# Mutating an antibody against a YtzH-like protein

A glutamate on a helix of the target, a YtzH-like protein from Bacillaceae, takes hydrogen bonds from neighbouring residues in the CDR-H3 loop of the starting antibody Fv. The heavy chain covers this part of the helical site, while the light chain lies mostly along an adjacent stretch. All structures and outcomes here are computed by a structural model: plausible, but never measured.

Target: MKELLEHVKEVLEQSLNHPDGHKLDHCIQELEEAKARAGEDQEQMFNDLLRAVTQARNAQIQLENARDNSATNAFTEAHRAIEQAIEAYTDPDNDPV

Starting antibody: VH: EVQLQQSGAELVKPGASVKLSCTASGFTFTSYFMHWVKQRPEQGLEWIGRILPLSGSTKYDPKFQGKATITADTSSNSAYLQLSSLTSEDTAVYYCSRGRTSSGMDYWGQGTLVTVSA VL: DIQMTQSPSSLSASLGGKVTITCKASQDAYDFVAWYQHKPGKGPRLLIHYANMLQPGIPSRFSGSGSGRDYSFSISNLEPEDIATYYCLQFASGYTFGGGTKLEIK

A model of the two together, with the target as the first chain:
């Protein structure tokens, strides 16, 4: 779980400077498979992540076609979402007592 | 080319069971969800359930729990829908489809008509 | 699971015109909404995925929009081949089709 989230974060950071839709599509596939195996308590987290990463992937396609600000905003939002998920996973307040 | 070829029409009696098949080609079968969808005459589409063939993991709409069983055979690239204790309410066209989360159900079979008649 | 309320249930429109169909989700559908065309005797055809992404090979006169709970689908420059029933699908939590919209062209 944590390793997957860190990998997605790394791909997002790399994609800002070196767009590679193939790597983002692979991340989406890995998140989809993780969601399919997850319990109901994790479904919202996966939906948030999948939405954010998919928006970044789709904005990247549109940037190649239309040159606008939507790709930068979408990557920023995806990066924020993955960081929030990583923090929630490792937050000391969520540790077992 | 992605293709989903479904088995032929079925005429069955009430109380019996039927098993429908959907054979996939043109893609990596184990990497996609396989879905089953019901359409009664003059009605809309109803999602029955899906399977991830790699793991065998299934999920069903509660309406079809106990009615439908979805299986897959990775050696034949086939998904199956078994319907039990058939009634007239089960008379419908049944579709298989493949899907991923980001695109939903992107390719569909041609449908299989099941007619339940006394 | 998320419920989808699709409106209207039927439509009649002129060739060359434009129609709009809506789906309202019972909760945030996370843009995991697709739109399908279904003609008798054939399997459904995916037109729009991820709320607004046109499927490859689908004419650009089909479009989708929306976010959150509110999603719309439009067909412009209506052609005779567009006579069909159209469905939205949410796949964020479970899989739920809207009730469908039967389009006729007068």
């Amino acid at each position: 779980m944590k390793e997957l989230l860190e990998h997605v974060k790394e791909v997002l950071e790399q994609s800002l400077n070196h767009p590679d839709g193939h790597k983002l599509d692979h991340c989406i596939q890995e998140l989809e498979e993780a969601k399919a195996r997850a319990g109901e308590d994790q479904e919202q987290m996966f939906n948030d992540l999948l939405r954010a990463v998919t928006q970044a992937r789709n904005a990247q396609i549109q940037l190649e076609n239309a040159r606008d600000n939507s790709a930068t905003n979408a990557f920023t939002e995806a990066h924020r979402a993955i960081e929030q998920a990583i923090e929630a996973y490792t937050d000391p307040d969520n540790d077992p007592v | 080319e992605v293709q989903l070829q479904q088995s032929g029409a079925e005429l069955v009696k009430p109380g019996a069971s039927v098993k429908l098949s959907c054979t996939a080609s043109g893609f990596t079968f184990t990497s996609y969800f396989m879905h089953w969808v019901k359409q009664r005459p003059e009605q809309g589409l109803e999602w029955i359930g899906r399977i991830l063939p790699l793991s065998g993991s299934t999920k069903y709409d509660p309406k079809f729990q106990g009615k439908a069983t979805i299986t897959a055979d990775t050696s034949s690239n086939s998904a199956y829908l078994q319907l039990s204790s058939l009634t007239s309410e089960d008379t419908a066209v049944y579709y298989c489809s493949r899907g991923r989360t980001s695109s939903g159900m992107d390719y569909w079979g041609q449908g299989t008509l099941v007619t339940v008649s006394a | 699971d998320i419920q989808m309320t699709q409106s209207p249930s039927s439509l009649s429109a002129s060739l060359g015109g434009k129609v709009t169909i809506t789906c309202k989700a019972s909760q945030d559908a996370y843009d995991f909404v697709a739109w399908y065309q279904h003609k008798p005797g054939k399997g459904p055809r995916l037109l729009i995925h991820y709320a607004n992404m046109l499927q490859p090979g689908i004419p650009s006169r089909f479009s989708g929009s929306g976010s959150g709970r509110d999603y719309s689908f439009s067909i412009s420059n209506l052609e005779p081949e567009d006579i069909a029933t159209y469905y939205c699908l949410q796949f964020a939590s479970g899989y739920t089709f809207g009730g469908g919209t039967k389009l006729e062209i007068k």

Numbering is sequential along each chain, without an antibody numbering scheme. Each step mutates the baseline, meaning the best design so far.

## 1. Heavy-chain Ser102Gly

Q: Heavy-chain Ser102, in CDR-H3, hydrogen-bonds to target Glu32 through both backbone and side chain. Could Ser102Gly cost the antibody some of its predicted grip?

A: Yes, the modelled grip loosens sharply, and the baseline stands. No reliable pose emerges. Glycine removes the hydroxyl and adds flexibility, either of which may unsettle the loop.

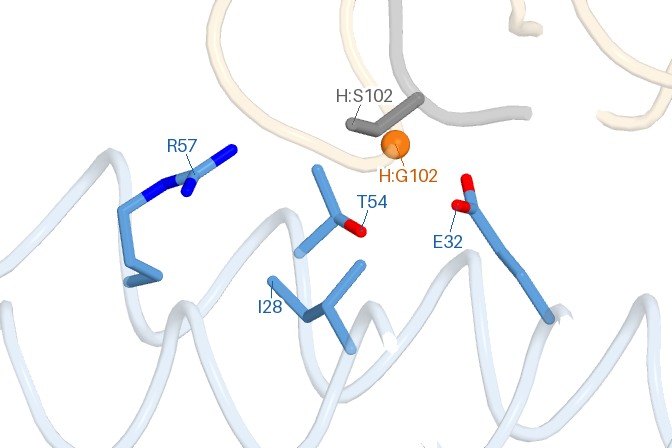
Heavy-chain Ser102Gly, with the old residue gray, the new one orange, and target Ile28, Glu32, Thr54 and Arg57 blue. Here and below, any dashes link polar atoms that lie close in one sampled model; a bond that most other predictions lack is treated as absent in the text.

## 2. Heavy-chain Arg100Leu

Q: Heavy-chain Arg100, in CDR-H3, rests against target Gln29 and hydrogen-bonds to it. Is predicted binding better after Arg100Leu, or not?

A: It is predicted to be far worse, so arginine stays. The variant cannot be placed with confidence. Leucine is shorter and nonpolar, probably a poor match for this polar, acidic patch.

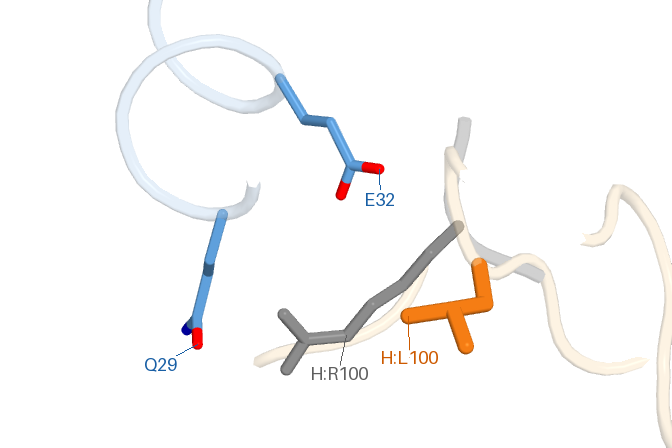
Heavy-chain Arg100Leu, laid onto the baseline pose, with target Gln29 and Glu32.

## 3. Heavy-chain Thr101Ala

Q: Heavy-chain Thr101, in CDR-H3, lies against target Glu32 and bonds to it through the loop's backbone. What's the verdict on Thr101Ala?

A: Unfavorable: weaker binding is predicted, and the mutation is dropped. The pose is uncertain. Alanine could keep the backbone hydrogen bond, so the loss may involve threonine's branched shape in this setting.

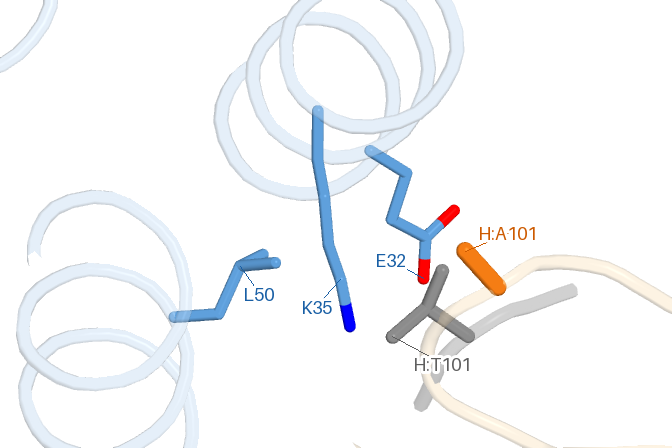
Heavy-chain Thr101Ala beside target Glu32, Lys35 and Leu50.

## 4. Heavy-chain Leu52Phe

Q: Heavy-chain Leu52, in CDR-H2, has no lasting contact with the target. How does Leu52Phe compare with the baseline in predicted affinity?

A: It falls far short in the model, and leucine remains. With no dependable pose, contacts cannot explain this; the larger ring may simply lack room.

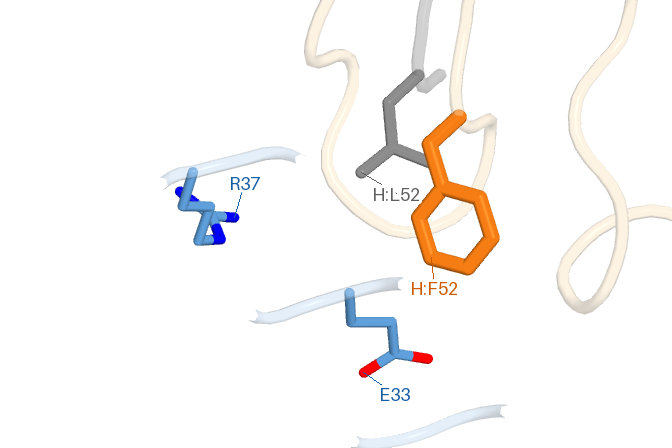
Heavy-chain Leu52Phe near target Glu33 and Arg37.

## 5. Light-chain Tyr30Ser

Q: Light-chain Tyr30, in CDR-L1, lies across target Asn47, Asp48 and Arg51. How does the Tyr30Ser variant bind compared with the baseline?

A: It is predicted to bind much more weakly and is set aside. Its position is unresolved. Serine keeps a hydroxyl but gives up the ring, which likely supplies the packing surface.

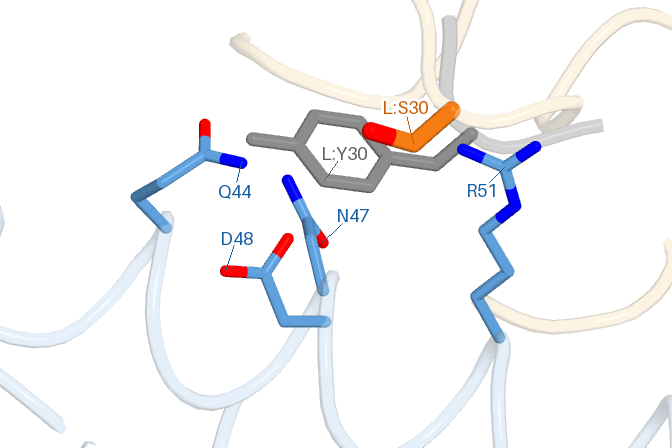
Light-chain Tyr30Ser with target Gln44, Asn47, Asp48 and Arg51.

## 6. Heavy-chain Arg100Tyr

Q: Heavy-chain Arg100Tyr replaces the arginine that touches and hydrogen-bonds to target Gln29. Is it worth it?

A: Probably not; binding is predicted to fall, and the baseline holds. No clear pose results. Tyrosine can hydrogen-bond, but like leucine it lacks the positive charge that may suit this acidic helix.

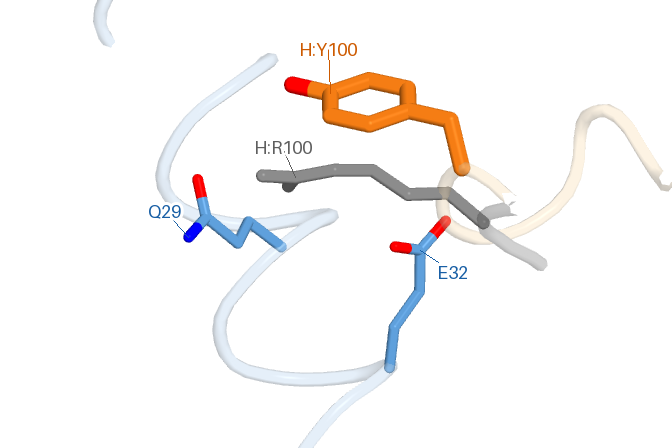
Heavy-chain Arg100Tyr, overlaid on the baseline pose, with target Gln29 and Glu32.

## 7. Light-chain Asp28Trp

Q: Light-chain Asp28, in CDR-L1, forms a salt bridge with target Arg51. Could Asp28Trp loosen the modelled grip?

A: Yes, a large loss is predicted, so aspartate is kept. The model settles on no arrangement. Tryptophan cannot form the salt bridge, and its bulk may add to the cost.

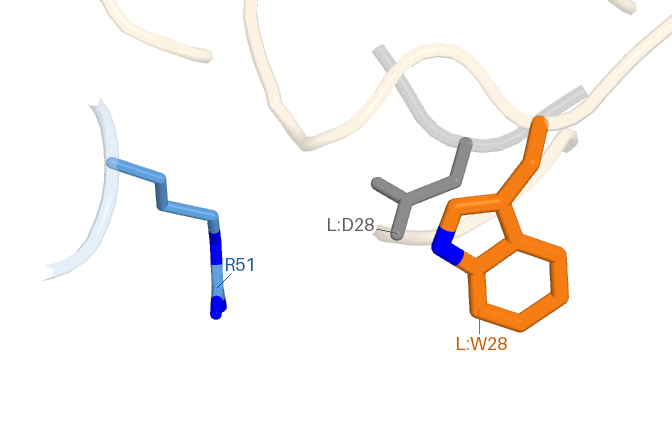
Light-chain Asp28Trp beside target Arg51.

## 8. Light-chain Tyr30Arg

Q: Light-chain Tyr30 covers target Asn47, Asp48 and Arg51. Is computed binding better after Tyr30Arg, or not?

A: It is computed to be much worse, and tyrosine stays. The new contacts are uncertain. Arginine might pair with target Asp48, but it removes the ring and may repel target Arg51.

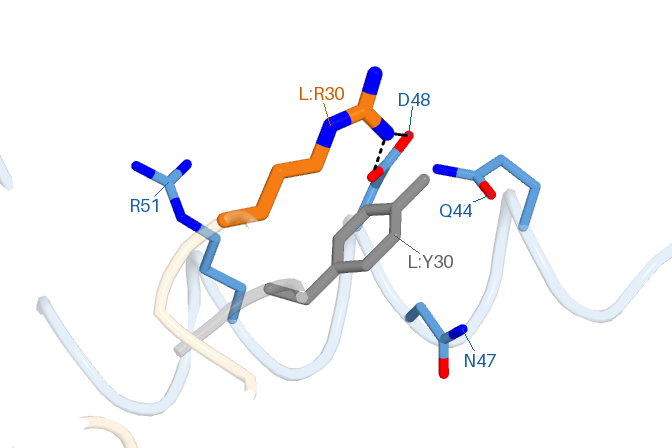
Light-chain Tyr30Arg with target Gln44, Asn47, Asp48 and Arg51.

## 9. Heavy-chain Thr101Ser

Q: Heavy-chain Thr101 meets target Glu32 through packing and a backbone hydrogen bond. What's the verdict on Thr101Ser?

A: Unfavorable: predicted binding weakens, leaving the baseline in place. There is no trustworthy pose. Serine retains the hydroxyl, so this result and alanine's suggest that threonine's shape matters in the starting interface.

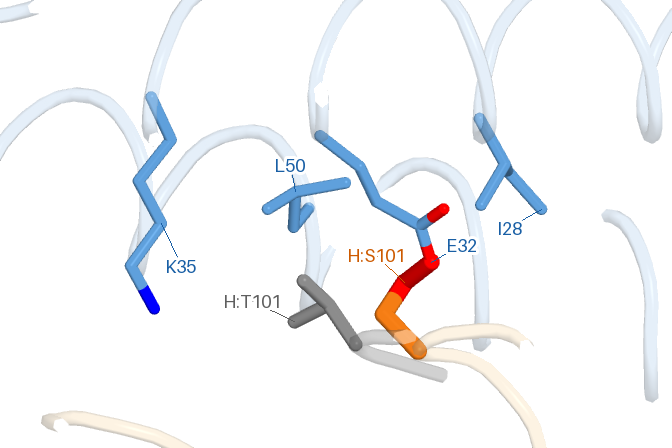
Heavy-chain Thr101Ser among target Ile28, Glu32, Lys35 and Leu50.

## 10. Light-chain Tyr30Val

Q: Light-chain Tyr30Val replaces the ring lying on target Asn47, Asp48 and Arg51. How does its expected affinity compare with the baseline's?

A: It is expected to fall well short, and the mutation is discarded. Its placement is doubtful. Hydrophobicity alone seems insufficient, perhaps because valine cannot span the same surface.

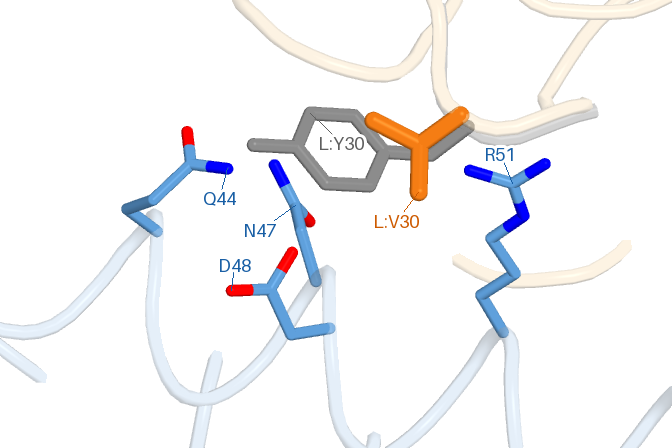
Light-chain Tyr30Val with target Gln44, Asn47, Asp48 and Arg51.

## 11. Heavy-chain Ser102Arg

Q: Heavy-chain Ser102 offers backbone and side-chain hydrogen bonds to target Glu32. How does Ser102Arg bind relative to the baseline?

A: Far more weakly, the model predicts, so serine remains. No convincing pose appears. Arginine complements glutamate's charge but may be too large; together with glycine, it suggests a need for a small side chain.

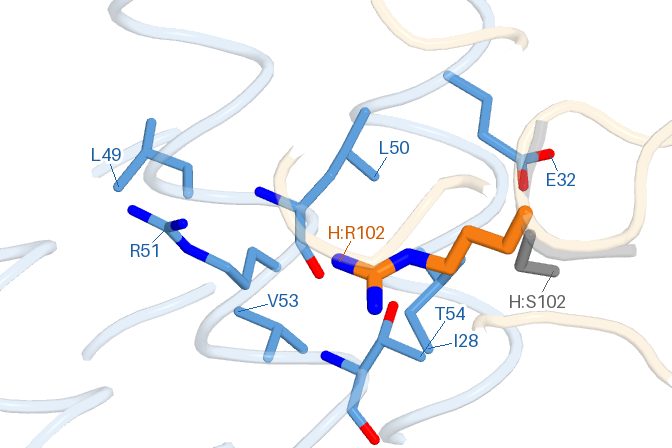
Heavy-chain Ser102Arg, superimposed on the baseline pose, with target residues including Ile28, Glu32, Leu50 and Thr54.

## 12. Heavy-chain Arg100His

Q: Heavy-chain Arg100 leans on target Gln29 and hydrogen-bonds to it. Is Arg100His worth making?

A: Probably not; a steep fall in binding is predicted, and the starting design remains the baseline. The geometry is unsettled. Like leucine and tyrosine, mostly neutral histidine lacks arginine's combination of flexible reach and charge, which may explain all three losses.

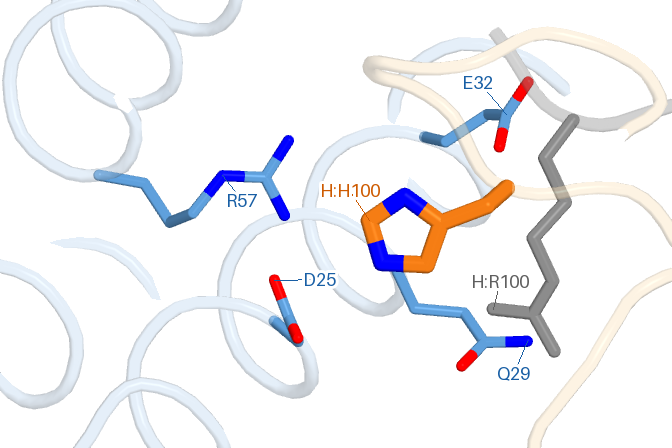
Heavy-chain Arg100His with target Asp25, Gln29, Glu32 and Arg57.

## 13. Heavy-chain Ser57Ile

Q: Heavy-chain Ser57, in CDR-H2, only grazes target Ala36. Could Ser57Ile cost some predicted grip?

A: No, the modelled grip tightens, and this variant becomes the baseline. Isoleucine packs against target Arg37. Arginine has a hydrocarbon stem beneath its charged tip, which probably gives the larger, nonpolar side chain a surface to rest on.

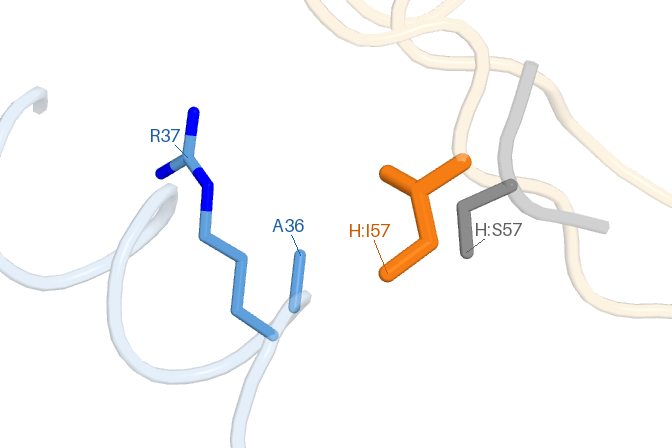
Heavy-chain Ser57Ile beside target Ala36 and Arg37.

## 14. Heavy-chain Phe33Ser

Q: Heavy-chain Phe33, in CDR-H1, sits against target Ala36. Is predicted binding better after Phe33Ser, or not?

A: Better, yes, in the model, and the mutation joins Ser57Ile in the baseline. Serine itself only brushes target Glu32. However, the heavy-chain Thr30 backbone now hydrogen-bonds to target Gln29, heavy-chain Ser55 bonds to target Glu33, and heavy-chain Ile57 reaches target Ala36.

In exchange, hydrogen bonds disappear between heavy-chain Arg100 and target Gln29, and between light-chain Tyr50 and the target Arg51 backbone. Light-chain Phe32 also leaves target Asn47. Removing the ring likely lets neighbouring heavy-chain residues settle closer.

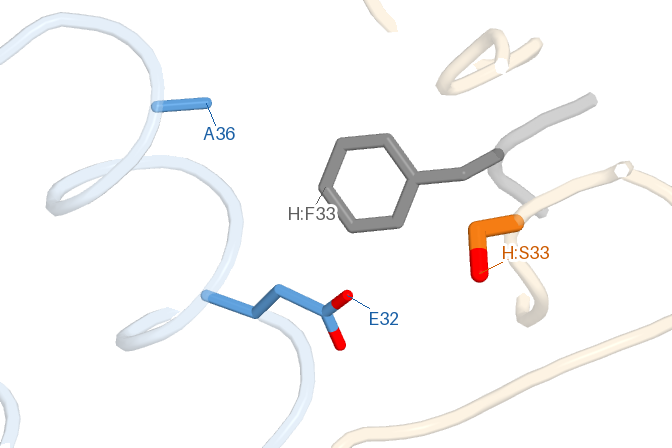
Heavy-chain Phe33Ser near target Glu32 and Ala36.

## 15. Light-chain Phe32Met

Q: Light-chain Phe32, in CDR-L1, presses against target Leu50 and Arg51. What's the verdict on Phe32Met?

A: Indifferent: no real change in binding is predicted, so phenylalanine stays. The pose shifts, with methionine touching target Asn47 and Leu50. Light-chain Asp31 gains packing against target Arg51 and a hydrogen bond to target Gln55. Meanwhile, heavy-chain Thr30 loses its bond to target Gln29, and heavy-chain Leu52 and Ser55 lose their contacts with target Glu33. Gains and losses appear to cancel.

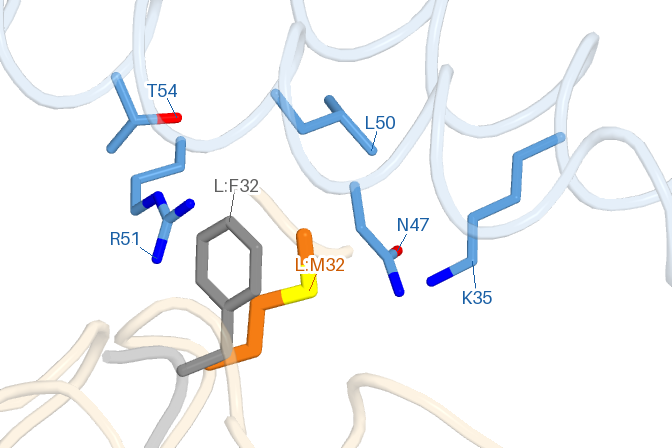
Light-chain Phe32Met among target Lys35, Asn47, Leu50, Arg51 and Thr54.

## 16. Heavy-chain Arg50Tyr

Q: Heavy-chain Arg50, in CDR-H2, scarcely reaches target Ala36. How does Arg50Tyr compare with the baseline in modelled affinity?

A: It is predicted to fall short and is not kept. Tyrosine's contact with target Ala36 is also marginal. Light-chain Tyr50 regains its bond to the target Arg51 backbone, but heavy-chain Ser55 loses its bond to target Glu33, and heavy-chain Ser102 comes off target Ile28. The cost therefore seems indirect.

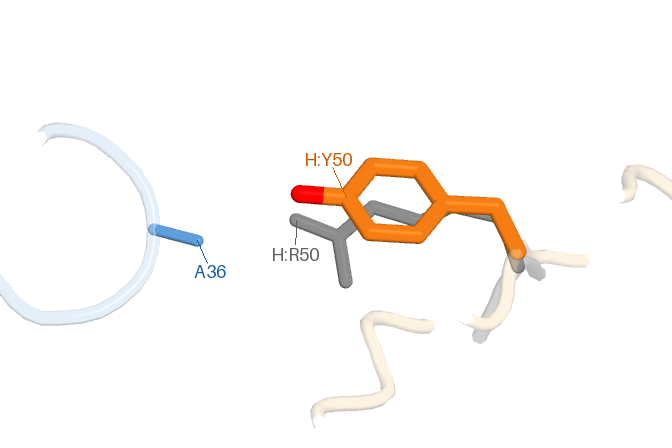
Heavy-chain Arg50Tyr near target Ala36.

## 17. Light-chain Tyr30Asn

Q: Light-chain Tyr30 now rests on target Asn47 and Arg51. How does Tyr30Asn bind compared with the baseline?

A: Predicted binding is much weaker, so tyrosine is retained. Asparagine hydrogen-bonds to target Asp48, but light-chain Asp28 loses its salt bridge to target Arg51. Heavy-chain Thr30 and Ser102 also lose their respective contacts with target Gln29 and Ile28. As with serine, arginine and valine, the missing aromatic surface is the likely cause.

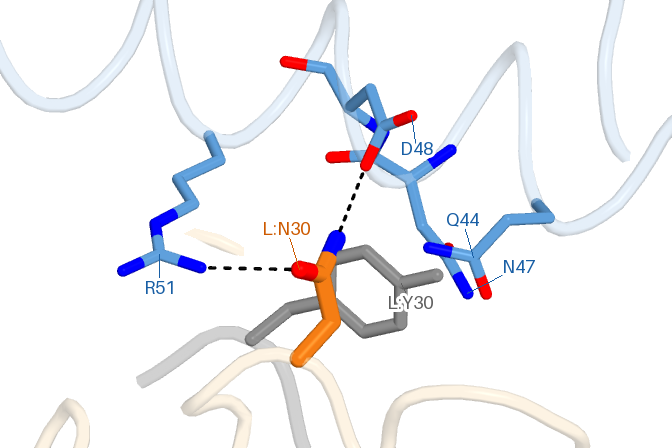
Light-chain Tyr30Asn with target Gln44, Asn47, Asp48 and Arg51.

## 18. Heavy-chain Thr101Ala

Q: Heavy-chain Thr101 now touches target Leu50 and hydrogen-bonds to target Glu32 through backbone and side chain. Is Thr101Ala worth it on this baseline?

A: Probably, yes. A gain in binding is predicted, and the mutation is carried forward. Alanine keeps the backbone bond and nestles against target Glu32 and Leu50. Heavy-chain Leu52, Arg100 and Ser102 gain packing against target Glu32, Asp25 and Thr54, respectively, although light-chain Asp28 loses its salt bridge to target Arg51.

The same mutation is unfavorable in step 3. With heavy-chain Ser57Ile+Phe33Ser present, a smaller residue may permit a closer fit that outweighs the lost hydroxyl.

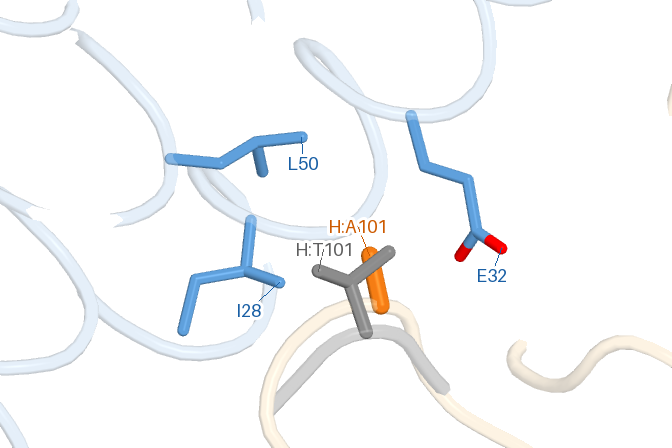
Heavy-chain Thr101Ala among target Ile28, Glu32 and Leu50.

## What does this target want from a binder?

The best design carries heavy-chain Phe33Ser+Ser57Ile+Thr101Ala. It is predicted to bind far better than the starting antibody, with moderate confidence in its modelled interface.

Final antibody: VH: EVQLQQSGAELVKPGASVKLSCTASGFTFTSYSMHWVKQRPEQGLEWIGRILPLSGITKYDPKFQGKATITADTSSNSAYLQLSSLTSEDTAVYYCSRGRASSGMDYWGQGTLVTVSA VL: DIQMTQSPSSLSASLGGKVTITCKASQDAYDFVAWYQHKPGKGPRLLIHYANMLQPGIPSRFSGSGSGRDYSFSISNLEPEDIATYYCLQFASGYTFGGGTKLEIK

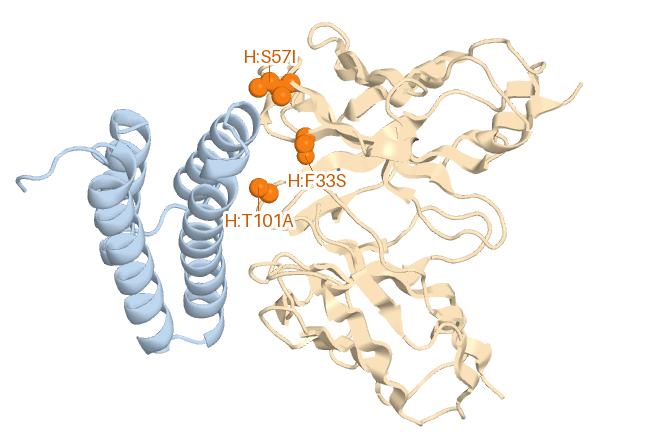
The whole final complex, with the target pale blue, the antibody pale orange, and side chains that differ from the start as orange spheres.

In CDR-H3, the predictions favor a backbone hydrogen bond from heavy-chain position 101 to target Glu32, with alanine preferred there only after the other two mutations. On either side, they favor long, positive Arg100 against target Asp25 and Ile28, and small Ser102 against target Ile28 and Thr54. Elsewhere in the heavy chain, they favor a small residue at 33 and nonpolar Ile57 over target Ala36 and Arg37. Heavy-chain Thr30, Leu52 and Ser55 complete this side of the interface.

In the light chain, the predictions favor aromatic Tyr30 across target Asn47 and Arg51, and a sizeable hydrophobic residue at 32, where phenylalanine and methionine fare alike. Light-chain Tyr50, Met53, Ala92 and Ser93 add packing or hydrogen bonds, but no mutation tests them.

The predictions argue against losing the ring at light-chain 30, replacing heavy-chain Arg100, or putting tyrosine at heavy-chain 50 or glycine at heavy-chain 102. They also disfavor the bulky substitutions tried at heavy-chain 52 and 102 and light-chain 28. Overall fit seems to count for more than any one polar contact, since favored mutations can give up a hydrogen bond or a salt bridge.